Designing a minibinder against a Bacillota GAF domain-containing protein

The starting design is a 63-residue minibinder with three helices, and its target is a GAF domain-containing protein from Bacillota.

Target: MNTLLKQYRALIENESDIIAIMSNTSAFIYENMKNLNWAGFYIMKDGELILGPFQGKVACYRINLDRGVCGYCARNKESIIVDDVHKFQDHIACDSASNSELVVPVIKNEKLFAVIDIDSFEFANFSEDDKKFIERVAENFAEKL

Starting design: QAEYYKSLSPSQQKEQLETLKKALKSLREKYKNGRITKKQLKEWQQIVRERIRILKEVMRASQ

Predicted complex (target, then binder):
């Protein structure tokens, strides 16, 4: 975990283009966490979450803040692990292959920039350590904003 | 669920089947490691087994 976070910092250190950094952040997460079917960003824009750079299959273009795990994360500015997405209140399935999800807010200057959304085809794939790792990734990414 | 599987190519269907079989194995490991309860194990295994059944029927019907 500590070594992996050092690798992430090095990956993004000398790049300034936010789209490029988000693209490689998504790839880094997708490559280094187990059993993922999706990893990417949804960016806050005009009161809703808009699809950003990602790894995985096609996804919803827009997510309403009132719905889904991503909406919950955005509304509350709070990371969340969902062991079974089908039991989540207000769930909206963009990909029927997803069973568990980890969503982490990207906050800069107390304002939500985006959420990092990570899906697995396995139930209960994500641990508290996974959540903490992605929170550290989000913090390091946000320094580039 | 069946409509999603019908939308996949034959190679994607085979890949999905292997993913579902792996998921059954992973659920047992999660239970063994204390990550999930016995009730969760039984419930999720039932869901995954039913998805395997549906996917196999979709794959057979396309022959």
């Amino acid at each position: 975990m500590n070594t992996l976070l050092k690798q992430y910092r090095a990956l993004i250190e000398n790049e300034s283009d936010i789209i490029a950094i988000m693209s490689n952040t998504s790839a880094f997460i997708y490559e280094n966490m187990k059993n993922l079917n999706w990893a990417g960003f949804y960016i806050m824009k005009d009161g809703e979450l808009i699809l950003g750079p990602f790894q995985g299959k096609v996804a919803c273009y827009r997510i309403n803040l009132d719905r889904g795990v991503c909406g919950y994360c955005a509304r509350n500015k709070e990371s969340i692990i969902v062991d079974d997405v089908h039991k989540f209140q207000d769930h909206i399935a963009c990909d029927s292959a997803s069973n568990s999800e980890l969503v982490v807010p990207v906050i800069k200057n107390e304002k939500l920039f985006a959420v990092i959304d990570i899906d697995s085809f396995e139930f209960a794939n994500f641990s508290e350590d996974d959540k903490k790792f992605i929170e550290r990734v989000a913090e390091n990414f946000a320094e580039k904003l | 669920q069946a409509e999603y599987y019908k939308s996949l190519s034959p190679s994607q269907q085979k890949e999905q089947l292997e993913t579902l079989k792996k998921a059954l194995k992973s659920l047992r490991e999660k239970y063994k490691n204390g990550r999930i309860t016995k009730k969760q194990l039984k419930e999720w295994q039932q869901i995954v087994r039913e998805r395997i059944r549906i996917l196999k029927e979709v794959m057979r019907a396309s022959q």

The binder sits mainly against target loops. Its second helix runs along the target's F121, E122 and F123, and the loop that follows reaches the target's D83. Its third helix meets the target's D83, D84, K87, N99, F123 and A124, while its first touches the target's S96.

All structures and effects on binding here are a prediction model's estimates, and none has been measured. Each variant is built on and compared with the best design so far, called the reference. Changes always name binder residues.

What does L27P/R35K/R51L do? L27 grazes the target's F123, and R51 hydrogen-bonds to the target's N99. R35 forms a salt bridge with the target's D83 and a hydrogen bond to the backbone of its F126.

Result: a large predicted loss, with no reliable pose. Proline may disrupt the second helix, lysine has less reach than arginine, and leucine's side chain cannot hydrogen-bond, but their effects cannot be separated.

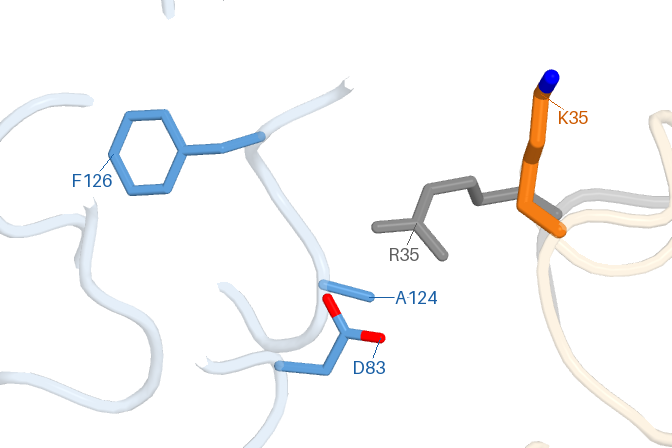
R35K is overlaid on the earlier pose near D83, A124 and F126, with the old side chain gray, the new one orange and target residues blue. Only one of the repeated predictions is pictured each time, with dashes for its possible hydrogen bonds; only those that persist from model to model count as bonds in the text.

How about Q1M/E43A/W44V? Q1 brushes the target's S96. E43 pairs with the target's K87 but lies near the like-charged D84. W44 rests against the target's D83, D84, F123 and A124, and hydrogen-bonds to D84.

Result: the predicted loss is large, and the binder finds no dependable placement. Replacing the broad tryptophan ring with valine is a plausible cause, though the salt bridge goes too.

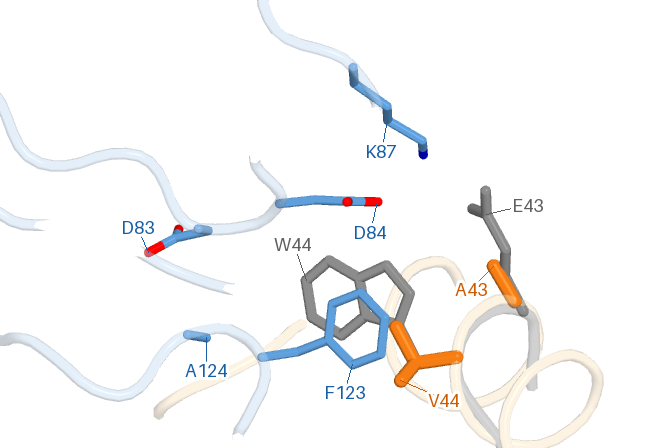
W44V and E43A are overlaid on the earlier pose beside the target's D83, D84, K87, F123 and A124.

What follows from K22Q? K22, in the second helix, makes no lasting contact with the target.

Result: a predicted gain, so this variant becomes the reference. Q22 has no lasting contact either, leaving the gain unexplained by contacts.

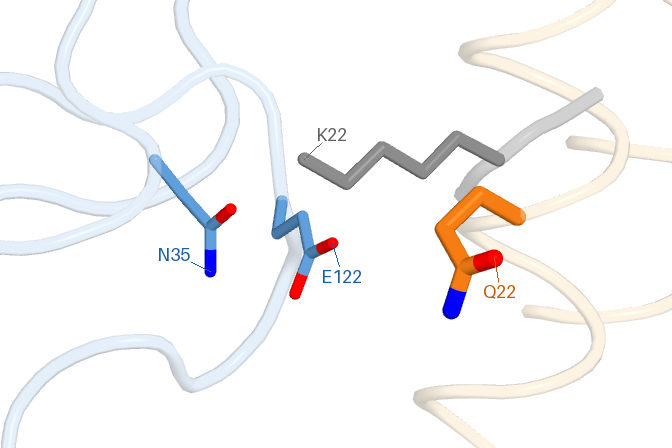
K22Q is shown with the target's N35 and E122.

And K21R, one position earlier? K21 also has no regular partner on the target.

Result: essentially no predicted change, and the reference stays. R21 keeps the charge and likewise remains out of contact.

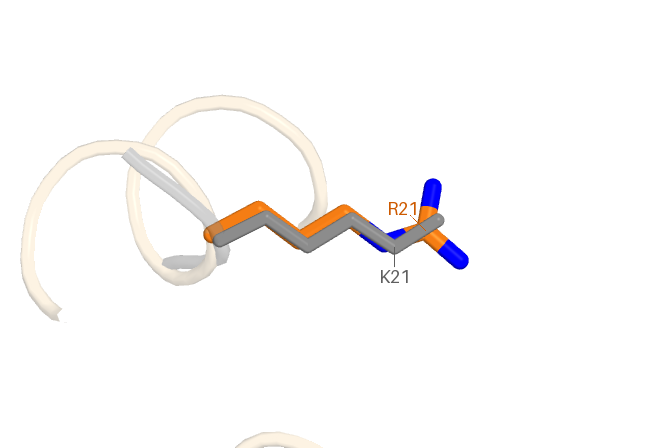
K21R is shown with no target residue near enough to draw.

What happens with R35Q? This loop arginine bonds to the target's D83 and F126 backbone.

Result: a large predicted loss, without a trustworthy pose. Glutamine is shorter and neutral, which suggests that this reference depends on arginine's charge or reach.

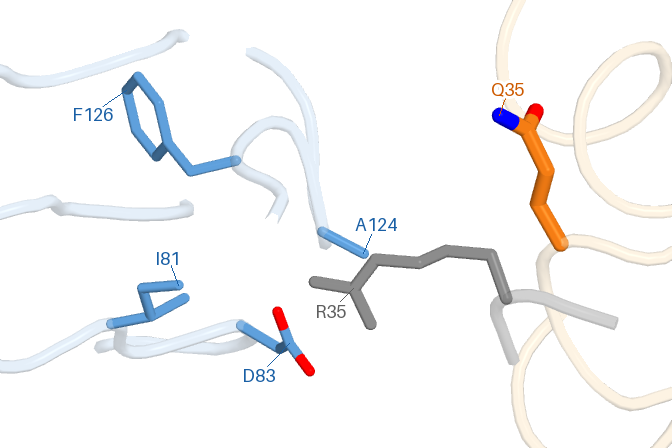
R35Q is shown with the target's I81, D83, A124 and F126.

Where does I36L/E43R lead? I36, in the same loop, lightly touches the target's A124, and E43 lies between the target's D84 and K87.

Result: no credible pose emerges, and the predicted loss is large. Arginine could complement D84 but repel K87, while leucine might reshape the loop. Either could be responsible.

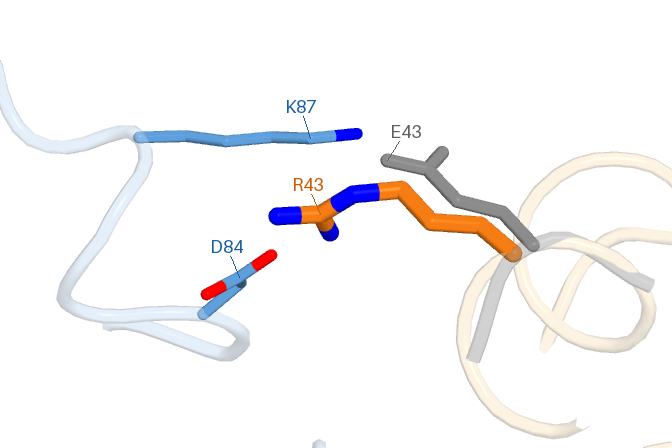
E43R is overlaid on the earlier pose near the target's D84 and K87.

What about Y4F/K30M? In this reference, Y4 hydrogen-bonds to the target's K57. K30 forms a salt bridge with the target's E122, bonds to the F123 backbone and lies against A124.

Result: this pair brings a large predicted loss and an uncertain placement. Both changes remove polar groups that bond to the target, which probably matters, though neither is tested alone.

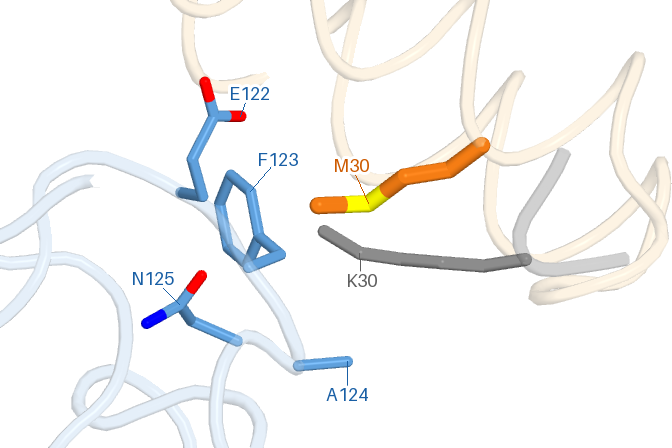
K30M is shown with the target's E122, F123, A124 and N125.

How does S26T/L27K/E43M fare? S26 hydrogen-bonds to the target's E122, L27 skims its F123, and E43 pairs with its K87.

Result: a large predicted loss, with the pose unresolved. Threonine keeps a hydroxyl but adds bulk, lysine brings charge near an aromatic ring, and methionine forfeits the salt bridge. Any of these may contribute.

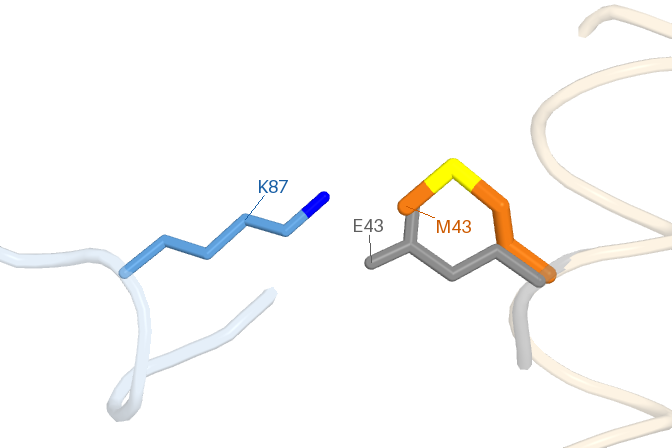
E43M is overlaid on the earlier pose beside the target's K87.

What does W44F do? W44 spans the target's D83, D84, F123 and A124, donating a hydrogen bond to D84.

Result: the model predicts a large loss. F44 still packs against D84 and F123, but the other packing and the hydrogen bond vanish. The binder's E43 also moves away from D84. The site apparently needs tryptophan's larger surface, its ring NH, or both.

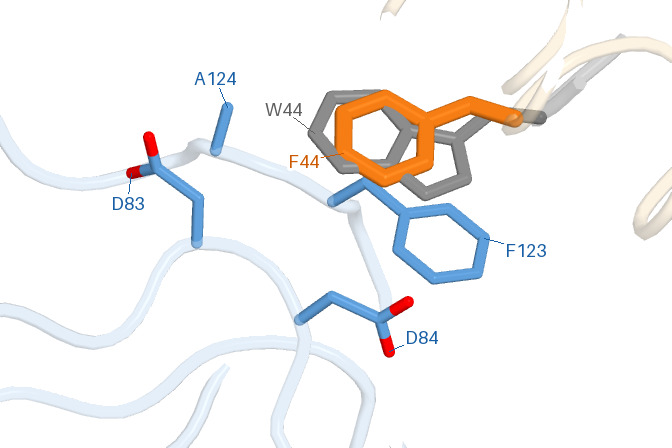
W44F is shown with the target's D83, D84, F123 and A124.

What comes of A23V/K39E? A23, in the second helix, only just reaches the target's E122, and K39, in the third, has no persistent contact.

Result: a large predicted gain, and both changes enter the reference. V23 nestles against the target's F121, E122 and F123, while E39 stays out of contact. The binder's Y4 now packs against S96, L27 against F123, and R51 adds a hydrogen bond to H86. The binder gives up R35's salt bridge to D83 and I47's packing with F123. Valine filling space beside the target's aromatic rings is the likeliest explanation, although the charge reversal may help too.

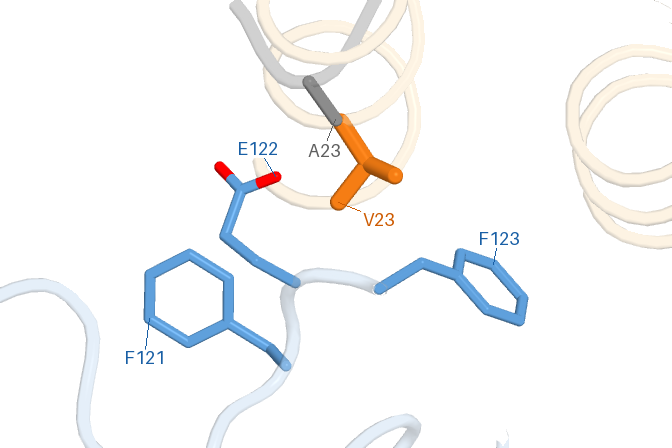
A23V is shown with the target's F121, E122 and F123.

What is the effect of L27V? L27 now lies snugly against the target's F123.

Result: a predicted loss. V27 hardly reaches F123, and the binder's V23 stops packing against the target's E122. Valine is probably too short here.

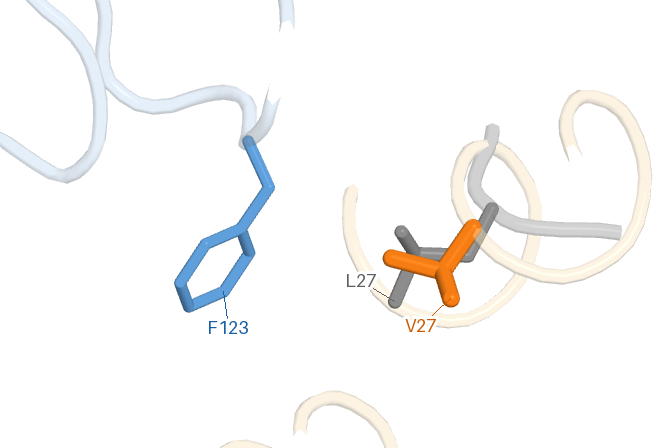
L27V is shown with the target's F123.

And Q1L/I36L? Q1 and I36 make only glancing contacts, with the target's S96 and A124 respectively.

Result: the predicted loss is large. L1 leaves S96 and L36 still grazes A124, differences too small to explain the outcome. I36L has now appeared in two large predicted losses, though never alone.

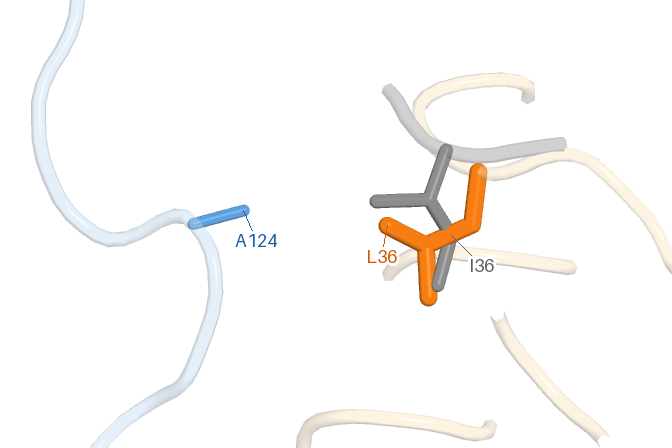
I36L is shown with the target's A124.

What happens with R51I? R51 reaches from the third helix to hydrogen-bond with the target's H86 and N99.

Result: this change gives a predicted loss. I51 holds no contact with the target, presumably because it is too short and nonpolar to engage those residues.

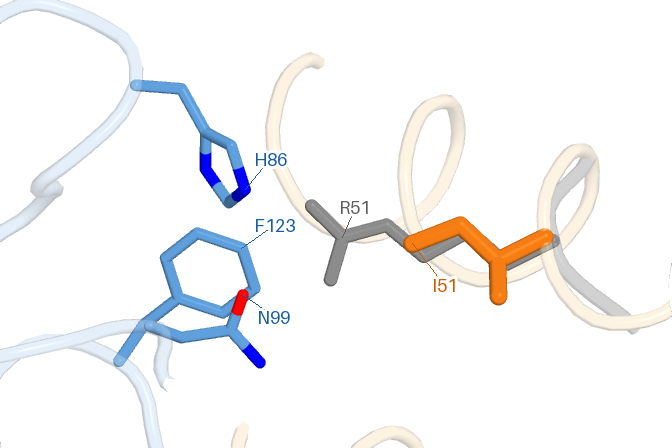
R51I is shown with the target's H86, N99 and F123.

How about Q1M/L20N/V48T? Q1 brushes the target's S96, L20 has no steady partner, and V48 packs against the target's F123.

Result: a predicted gain, and all three changes are carried forward. M1 settles against S96, N20 stays out of contact, and T48 only grazes F123. Methionine's added packing may help, but no change can be credited individually. Its appearance here also hints that Q1M did not drive the earlier loss with E43A/W44V.

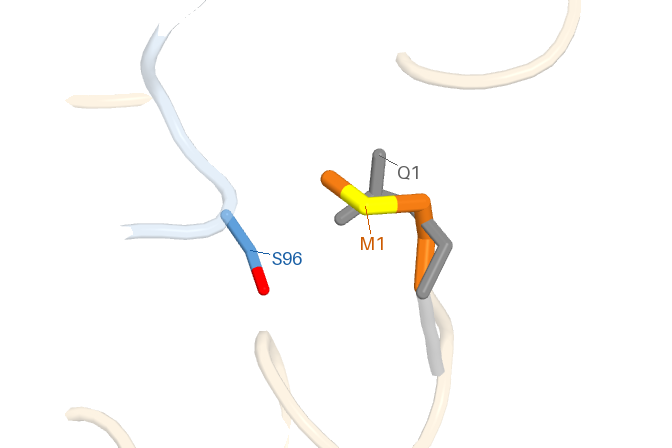
Q1M is shown with the target's S96.

What does K30Y/E43D bring? K30 bonds to the target's E122 and F123 backbone, and E43 pairs with the target's K87, close to D84.

Result: the prediction is a loss. D43 keeps both charge relationships, but Y30 merely skims the target's N35 and the stretch from E122 to N125. The binder's R35 gains hydrogen bonds to the backbone of the target's A124 and N125. Losing lysine's bonds seems the likelier cause, though the shorter acid may contribute.

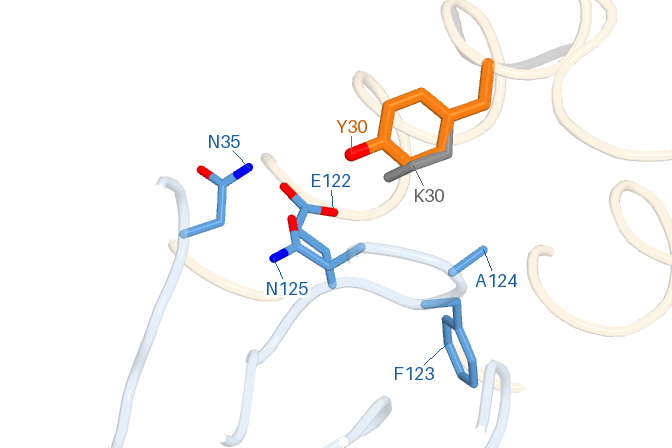
K30Y is shown with the target's N35, E122, F123, A124 and N125.

Where does Y4N/T48Y/R51V lead? Y4 rests against the target's S96, T48 lightly touches its F123, and R51 bonds to its H86 and N99.

Result: a large predicted loss, with a shifted pose. N4 and V51 lose contact. Y48 packs against the target's F123 and hydrogen-bonds to its N99 and the backbone of F121 and F123. The binder's R35 bonds to D83 and F126 again, and I47 returns to F123, but M1 leaves S96, and V23 and L27 stop packing against F123. The bulky tyrosine may displace the second helix, and the new bonds apparently fail to offset what is lost.

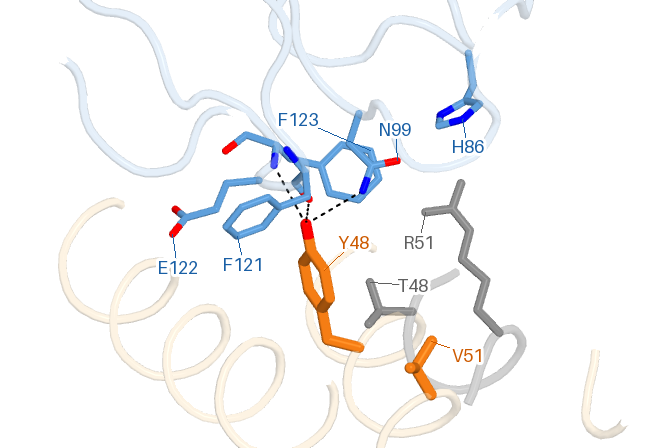
T48Y and R51V are shown with the target's H86, N99, F121, E122 and F123.

The best design overall carries Q1M/L20N/K22Q/A23V/K39E/V48T, a large predicted gain over the start, with a confidently modelled interface.

Final design: MAEYYKSLSPSQQKEQLETNKQVLKSLREKYKNGRITKEQLKEWQQITRERIRILKEVMRASQ

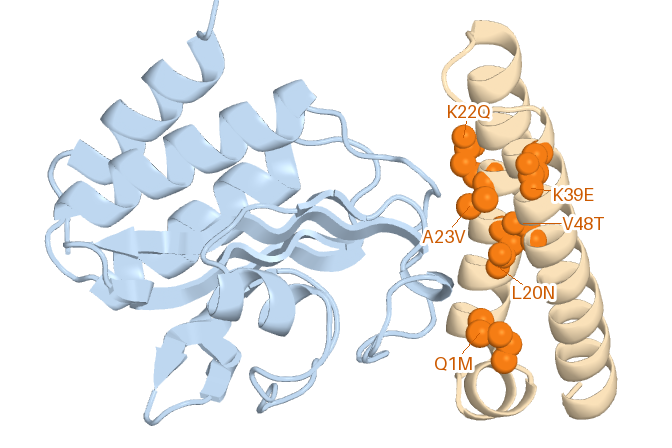
The final complex shows the target in pale blue, the binder in pale orange and side chains that differ from the start as orange spheres.

What does this target want from a binder? The predictions favor nonpolar packing around its F121 and F123, supplied by the binder's V23, L27 and W44, with T19 alongside. Position 27 seems to need leucine's reach, and position 44 tryptophan's broad ring and hydrogen bond to the target's D84.

Around this core, the predictions favor matched polar partners: binder S26 and K30 for the target's E122, an acid at binder position 43 for K87, and binder R51 for H86 and N99. At the edge, the binder's M1 and Y4 cover S96 and its E15 pairs with K57, though these are not tested singly. R35 seems worth keeping, even though its salt bridge is absent from the final model.

The predictions argue against shrinking binder residues 27 or 44, or making 51 nonpolar. With less certainty, they also discourage leucine at 36, losing the charge at 30, and bulk at 48 that may unseat the second helix.